Fitting a minibinder to the surface of DinB

The binder covers a stretch of DinB where helices meet loops. The helices offer histidines, a tryptophan and small residues that leave room for packing, and arginines and other charged side chains lie around them. This target is the damage-inducible protein DinB from an Acidobacteriota bacterium, possibly a single domain of it. Every structure and outcome here is computed, and none is measured.

Target sequence: MLFTKEGVIALHAWTHERLDTVFEHVRVLASPEFTQAISGFGQPSVRDQLAHILAAESGWIRRLKKLTSEKRELVSSRDLPALEAARKNVVSATQAYLRDLSELQLNTALETVPEEWVGPARSPAFILQHICTHAFHHKGQVAAMCRILGHPLPDTDLQR

Starting binder: SRRFDLNAEQEAAFQEFLRQAEFYRRLFLFDEEDLLDYFEYYLESNGGDGAAAVESAMRDLREM

This is the structural model for those sequences.
Amino acid sequence: MLFTKEGVIALHAWTHERLDTVFEHVRVLASPEFTQAISGFGQPSVRDQLAHILAAESGWIRRLKKLTSEKRELVSSRDLPALEAARKNVVSATQAYLRDLSELQLNTALETVPEEWVGPARSPAFILQHICTHAFHHKGQVAAMCRILGHPLPDTDLQR
Amino acid sequence: SRRFDLNAEQEAAFQEFLRQAEFYRRLFLFDEEDLLDYFEYYLESNGGDGAAAVESAMRDLREM
Repeated sequence: MLFTKEGVIALHAWTHERLDTVFEHVRVLASPEFTQAISGFGQPSVRDQLAHILAAESGWIRRLKKLTSEKRELVSSRDLPALEAARKNVVSATQAYLRDLSELQLNTALETVPEEWVGPARSPAFILQHICTHAFHHKGQVAAMCRILGHPLPDTDLQR
Repeated sequence: SRRFDLNAEQEAAFQEFLRQAEFYRRLFLFDEEDLLDYFEYYLESNGGDGAAAVESAMRDLREM
């Protein structure tokens, strides 16, 4: 299936608009709550979830750009202001990548690397779909965690 | 936590993490510094427990 460049850019923008709501909401958490480990989650704190979402987008964009020695944009300080600052850089890097990419390149499958990868070759469009759906996957876990902590997240579904 | 000052148990755990993370190193084009950053984040989160840090860091990578 072919994806339009406009559609991929829009989905990425809509995804980060919902993450704007998440990052604003988690400001209500007390400092110990932001880092509190909650059992049953692979990323066990709200901080871990937000850091993981950003690391995944940055990591996949780094892979698409074939960057092996570029400075990391991953957060070394892990408080909320640092994560929000890192998020601006991650979003900017993704936007720049998409602006420079042709629609043909967007829909051209990458060669599989490493050789243990057994699925079909993936296009940049497919990887962008993963980045966005992955963000929603983990955002859903943040929603559950915020409810557990007594601070339910507003509805951040794409249709809202 | 302190970067670059791993004790012997923590260093052994980091070497085990490098072994377990080989697929992700190649997938994401990580160098050793990138993987050390992942390991140290989870080392701090796990109170300096190297084995727990390996488990947490591998879970993060598998969920990317």

The binder has 64 residues and three helices. Each mutant is made from, and compared with, the best design so far, called the template. Mutations are always in the binder.

Q: Binder Arg26 touches the target's Arg63, Pro114 and Glu116, while Glu44 grazes target Arg78. What do R26Y and E44W do?

A: The mutant is predicted to bind far more weakly. No reliable pose emerges, so the contacts cannot explain the loss.

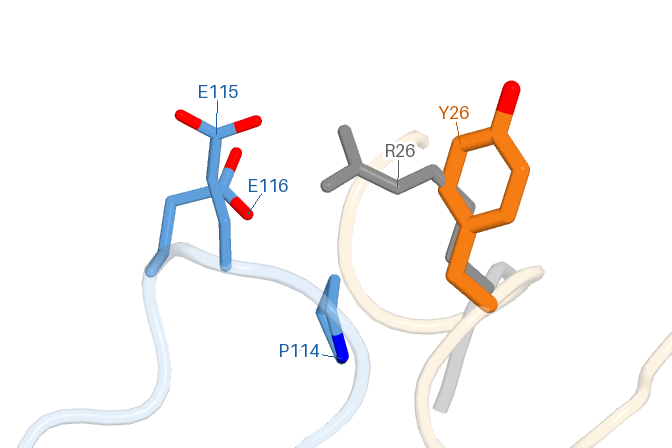
R26Y overlaid on the template's pose near target Pro114 and Glu116, with the old side chain gray, the new one orange and target residues blue. Each close-up shows one of several predicted models, with close polar atoms joined by dashes; the text goes by what most predictions agree on, which may be fewer bonds.

Q: Binder Tyr41 hydrogen-bonds to target Asp48, and Glu63 to target Gln43, His52 and His134. How do Y41V and E63Q fare?

A: The modelled interaction gets weaker. Gln63 keeps all those bonds, whereas Val41 only brushes the target's Asp48 and Val75. The shortened side chain at 41 is the likelier cause.

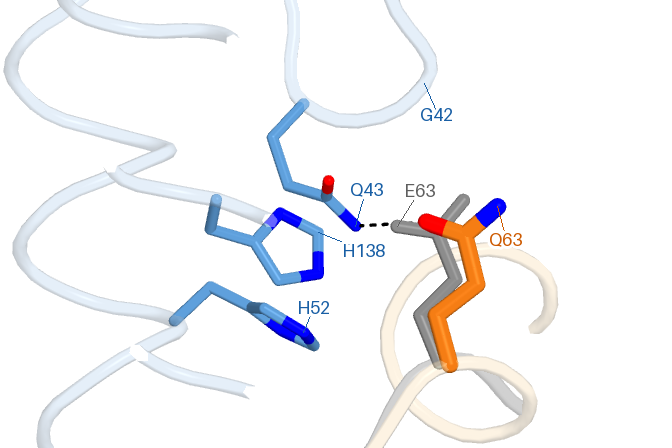
E63Q beside target Gln43, His52 and His138.

Q: Binder Phe28 rests on target Gly59 and Trp60, and Tyr41 on Asp48 and Arg78. What follows from F28Y with Y41F?

A: This mutant ranks much worse. The pose shifts, Tyr28 leaves the target's Gly59, and Phe41 trades Asp48 for Val75. Both the added hydroxyl and the missing one may contribute.

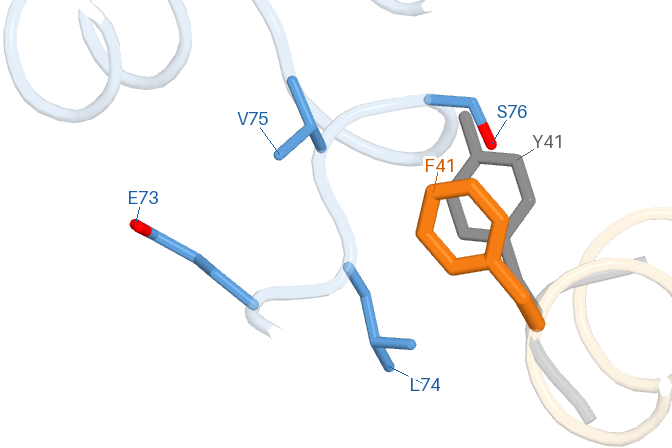
Y41F near target Leu74 and Val75, with the template overlaid on the mutant's pose.

Q: Binder Phe30 hardly reaches target Arg62, while Tyr41 bonds to Asp48. What about F30R and Y41N?

A: They are expected to reduce affinity sharply. The binder cannot be placed with confidence, leaving the cause unresolved.

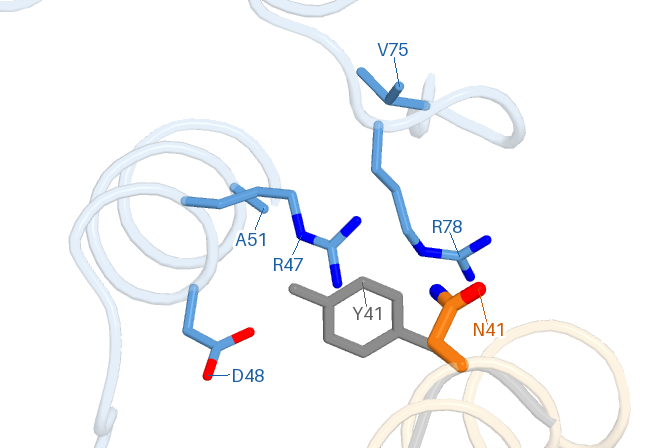
Y41N overlaid on the template's pose near target Arg47, Asp48 and Arg78.

Q: Binder Arg26 forms a salt bridge with target Glu116, and Tyr38 leans on Leu74. What happens with R26M and Y38N?

A: Predicted binding is weaker. Asn38 still meets the target's Leu74, but Met26 loses Pro114, Glu116 and the backbone hydrogen bond to Arg63. Helix 1 may be less firmly anchored.

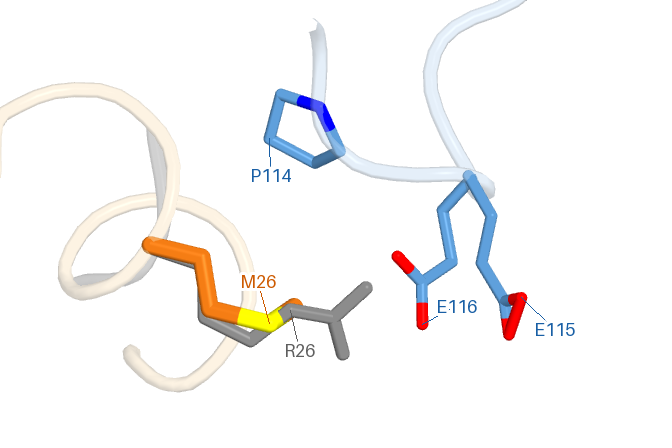
R26M beside target Pro114, Glu115 and Glu116.

Q: Binder Phe28 covers target Gly59 and Trp60, and Leu29 meets Arg62, Arg63, Lys66 and Thr68. How do F28I and L29Y compare?

A: The pair ranks far worse and gives no trustworthy pose. Exchanging ring and branched shapes may spoil the fit, though no contacts confirm this.

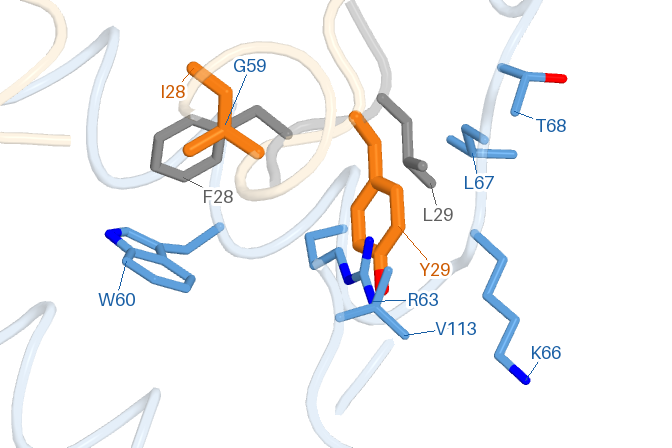
F28I and L29Y overlaid on the template's pose near target Trp60, Arg63 and Lys66.

Q: Binder Leu27 packs against target Trp60, Pro114 and Trp117, and Glu63 bonds to Gln43. What comes of L27E and E63W?

A: The modelled interaction gets much weaker, and the pose is uncertain. A charge among nonpolar rings is plausibly costly, as is a bulky ring at a polar site.

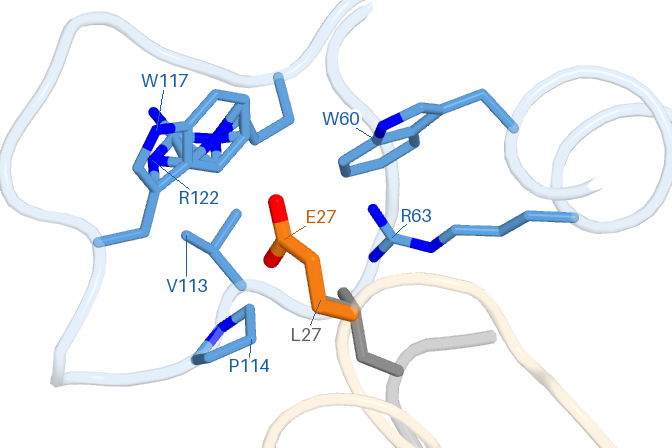
L27E near target Trp60, Pro114 and Trp117.

Q: Binder Asp34 pairs with target Arg62 and Arg72, and Tyr42 hydrogen-bonds to Gln43. What do D34E and Y42F bring?

A: This mutant is predicted to bind more tightly and becomes the template. Glu34 keeps only the bridge to target Arg62, and Phe42 has no lasting contact. Elsewhere, binder Tyr41 gains a hydrogen bond to target Arg47, Leu27 packs on Arg63 and Met64 on Ala55. The gain may come from this resettling, since the mutated sites themselves lose contacts.

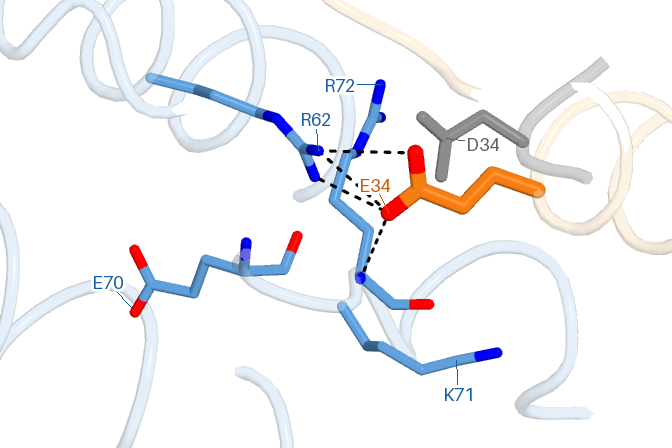
D34E beside target Arg62, Lys71 and Arg72.

Q: Binder Leu29 now lies along target Lys66, Leu67 and Thr68, and Glu44 bridges to Arg78. Where do L29P and E44L lead?

A: A large drop in affinity is expected. Pro29 touches only the target's Arg62 and Arg63, losing the backbone hydrogen bond to Arg62, and Leu44 has no steady partner. Proline probably distorts the binder's loop, while leucine cannot form a salt bridge.

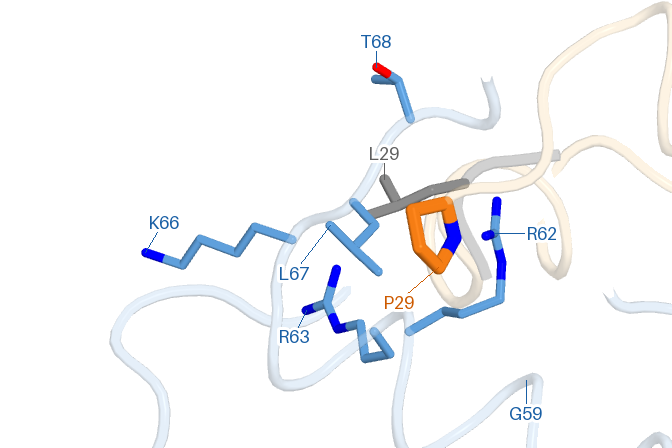
L29P near target Arg62, Arg63 and Lys66.

Q: Binder Asp60 hydrogen-bonds to target His52 and packs against it. What does D60F do alone?

A: It is expected to enhance affinity and joins the template. Phe60 spreads across the target's Gln43, Ala51, His52 and Ala55, and its backbone bonds to His52. The small alanines apparently leave a nonpolar surface that a ring covers better than a short acid.

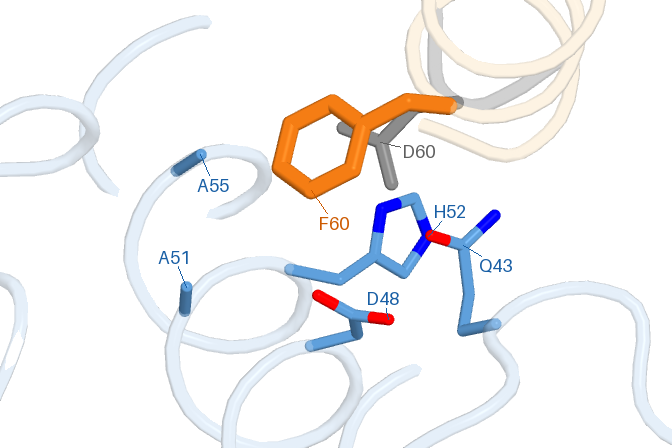
D60F beside target Gln43, Ala51, His52 and Ala55.

Q: Binder Phe28 still sits on target Gly59 and Trp60. What is the effect of F28E?

A: Predicted binding becomes far weaker. Glu28 merely skims the target's Arg62, Arg63 and Lys66, and binder Leu27 loses Trp60. Binder Leu29 moves onto the vacated patch. Nearby positive charges evidently do not make up for the ring's packing.

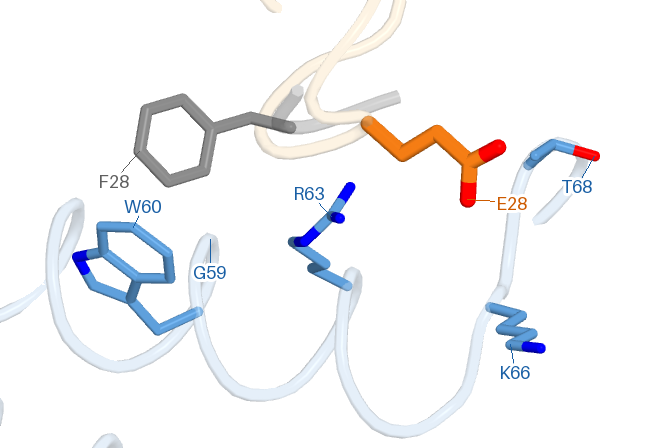
F28E near target Gly59, Trp60 and Arg63.

Q: Binder Leu27 contacts target Trp60, Pro114 and Trp117, and Tyr41 bonds to Arg47 and Asp48. How do L27M and Y41F fare?

A: The mutant ranks much worse. Met27 keeps the same partners, and Phe41 still packs but loses both hydrogen bonds. That points to the tyrosine hydroxyl, although methionine's flexibility could also carry a cost.

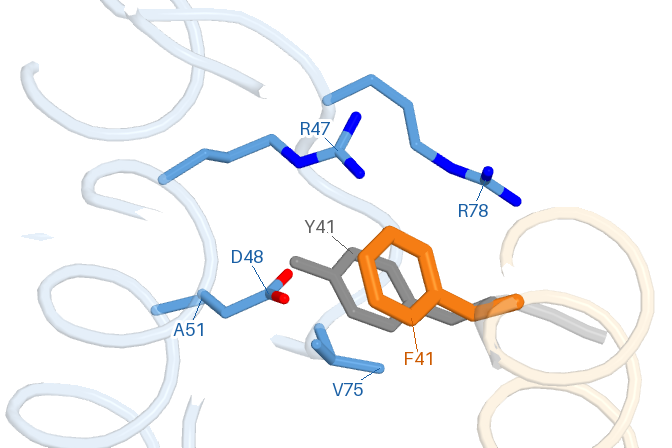
Y41F beside target Arg47, Asp48 and Arg78.

Q: Binder Arg2 has no regular contact, and Glu44 pairs with target Arg78. What about R2E and E44D?

A: The modelled interaction weakens. Neither new residue holds on to the target, and binder Tyr41 slips off target Arg78. Aspartate at 44 is probably too short to keep the salt bridge.

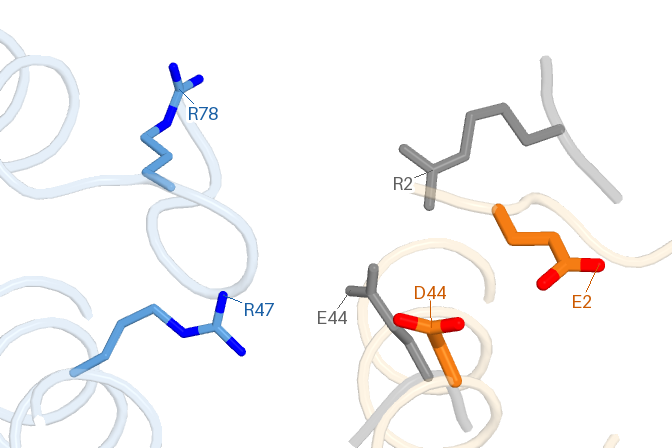
E44D and R2E, with target Arg47 and Arg78.

Q: Binder Leu29 touches target Arg62, Arg63 and Lys66, and Glu34 meets Arg62, Lys71 and Arg72. What results from L29I and E34R?

A: The mutant is predicted to bind much more weakly, with no dependable pose. Repulsion between Arg34 and these positive target residues is plausible, but isoleucine's share is unknown.

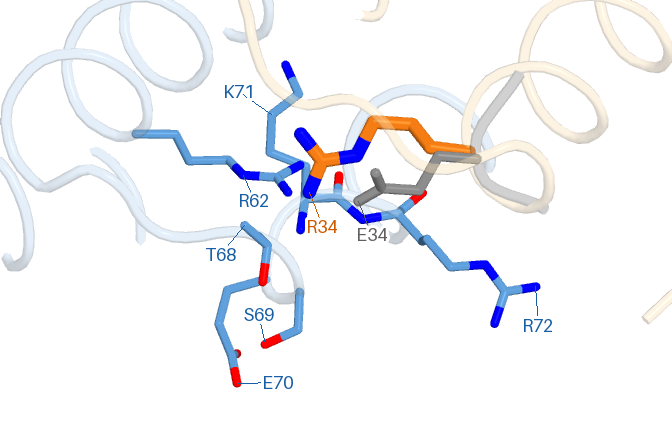
E34R overlaid on the template's pose near target Arg62, Lys71 and Arg72.

Q: Binder Leu27 nestles against target Trp60, Pro114 and Trp117, and Tyr41 bonds to Arg47 and Asp48. What do L27W and Y41W do?

A: They are expected to reduce affinity greatly. Trp27 also reaches the target's Arg63 and Leu110, but Trp41 loses the hydrogen bond to Arg47, and binder Arg26 loses its bond to Arg63. Binder Arg3 also nears the like-charged target Arg78. The larger rings may push their neighbours out of place.

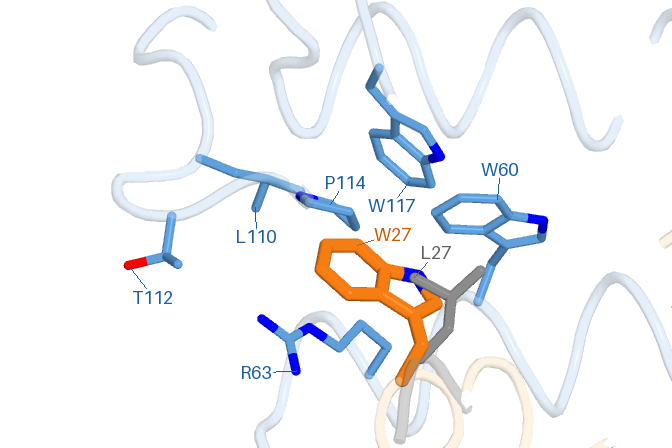
L27W among target Trp60, Leu110, Pro114 and Trp117.

Q: Binder Arg26 bridges to target Glu116, and Glu33 to Arg72. What happens with R26Q and E33Y?

A: The mutant ranks about the same, so the template stays. Both salt bridges vanish, but Gln26 keeps its packing on target Pro114 and its backbone bond to Arg63. Those two charge pairs seem dispensable.

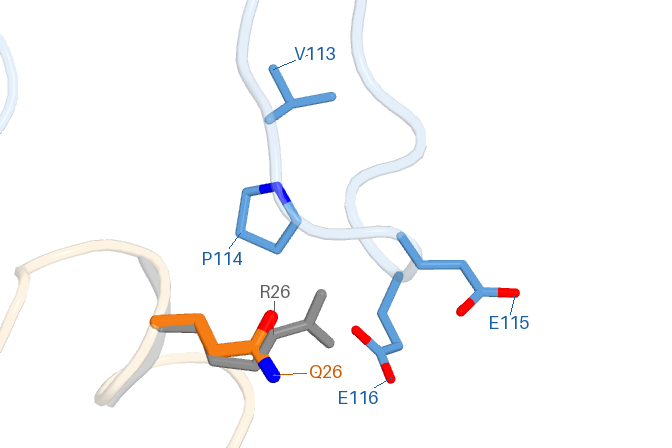
R26Q beside target Pro114 and Glu116.

Q: Binder Tyr38 packs on target Val75, and Glu40 just reaches Arg78. How do Y38M and E40D turn out?

A: The modelled interaction gets stronger, and both mutations are kept. Met38 stays on the target's Val75, and Asp40 forms a salt bridge with Arg78. Binder Glu44 gains a bridge to target Arg47, and Asp37 meets Ser76. Better charge pairing along helix 2 may explain the gain, though neither mutation is tested alone.

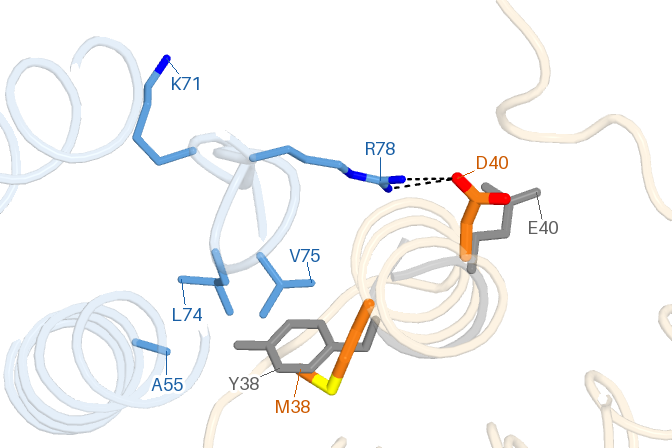
Y38M and E40D near target Leu74, Val75 and Arg78.

The best design carries D34E, Y38M, E40D, Y42F and D60F. It ranks far better than the starting binder, and its interface is predicted with confidence.

Final binder: SRRFDLNAEQEAAFQEFLRQAEFYRRLFLFDEEELLDMFDYFLESNGGDGAAAVESAMRFLREM

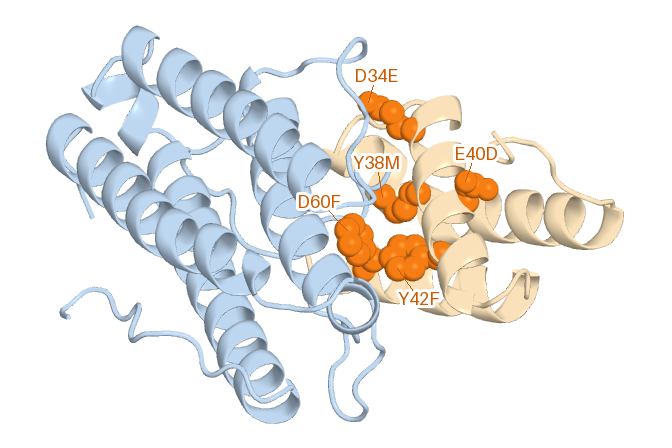
The final complex, with the target pale blue, the binder pale orange and side chains that differ from the start as orange spheres.

The predictions favor two nonpolar anchors on this target. One is binder Leu27, Phe28 and Leu29, spread over target Gly59, Trp60, Pro114 and the loop around Lys66. The other is Phe60 over target Ala51, His52 and Ala55, beside the hydrogen bonds made by binder Glu63 and Met64. The evidence is cleanest for the phenylalanines at 28 and 60, each of which outranks an acid in a single mutant.

Between these anchors, the models favor acids facing the target's arginines: Glu34 for Arg62, Asp40 for Arg78, and Glu44 for Arg47 and Arg78. Position 41 appears to need tyrosine, which both packs and hydrogen-bonds to target Arg47 and Asp48. Methionine serves at 38, and either arginine or glutamine at 26.

The predictions argue against acids in the nonpolar anchors, proline at 29, a positive charge at 34, a shorter or uncharged side chain at 44, and extra bulk at 27 or 41, although most of these warnings rest on paired mutations.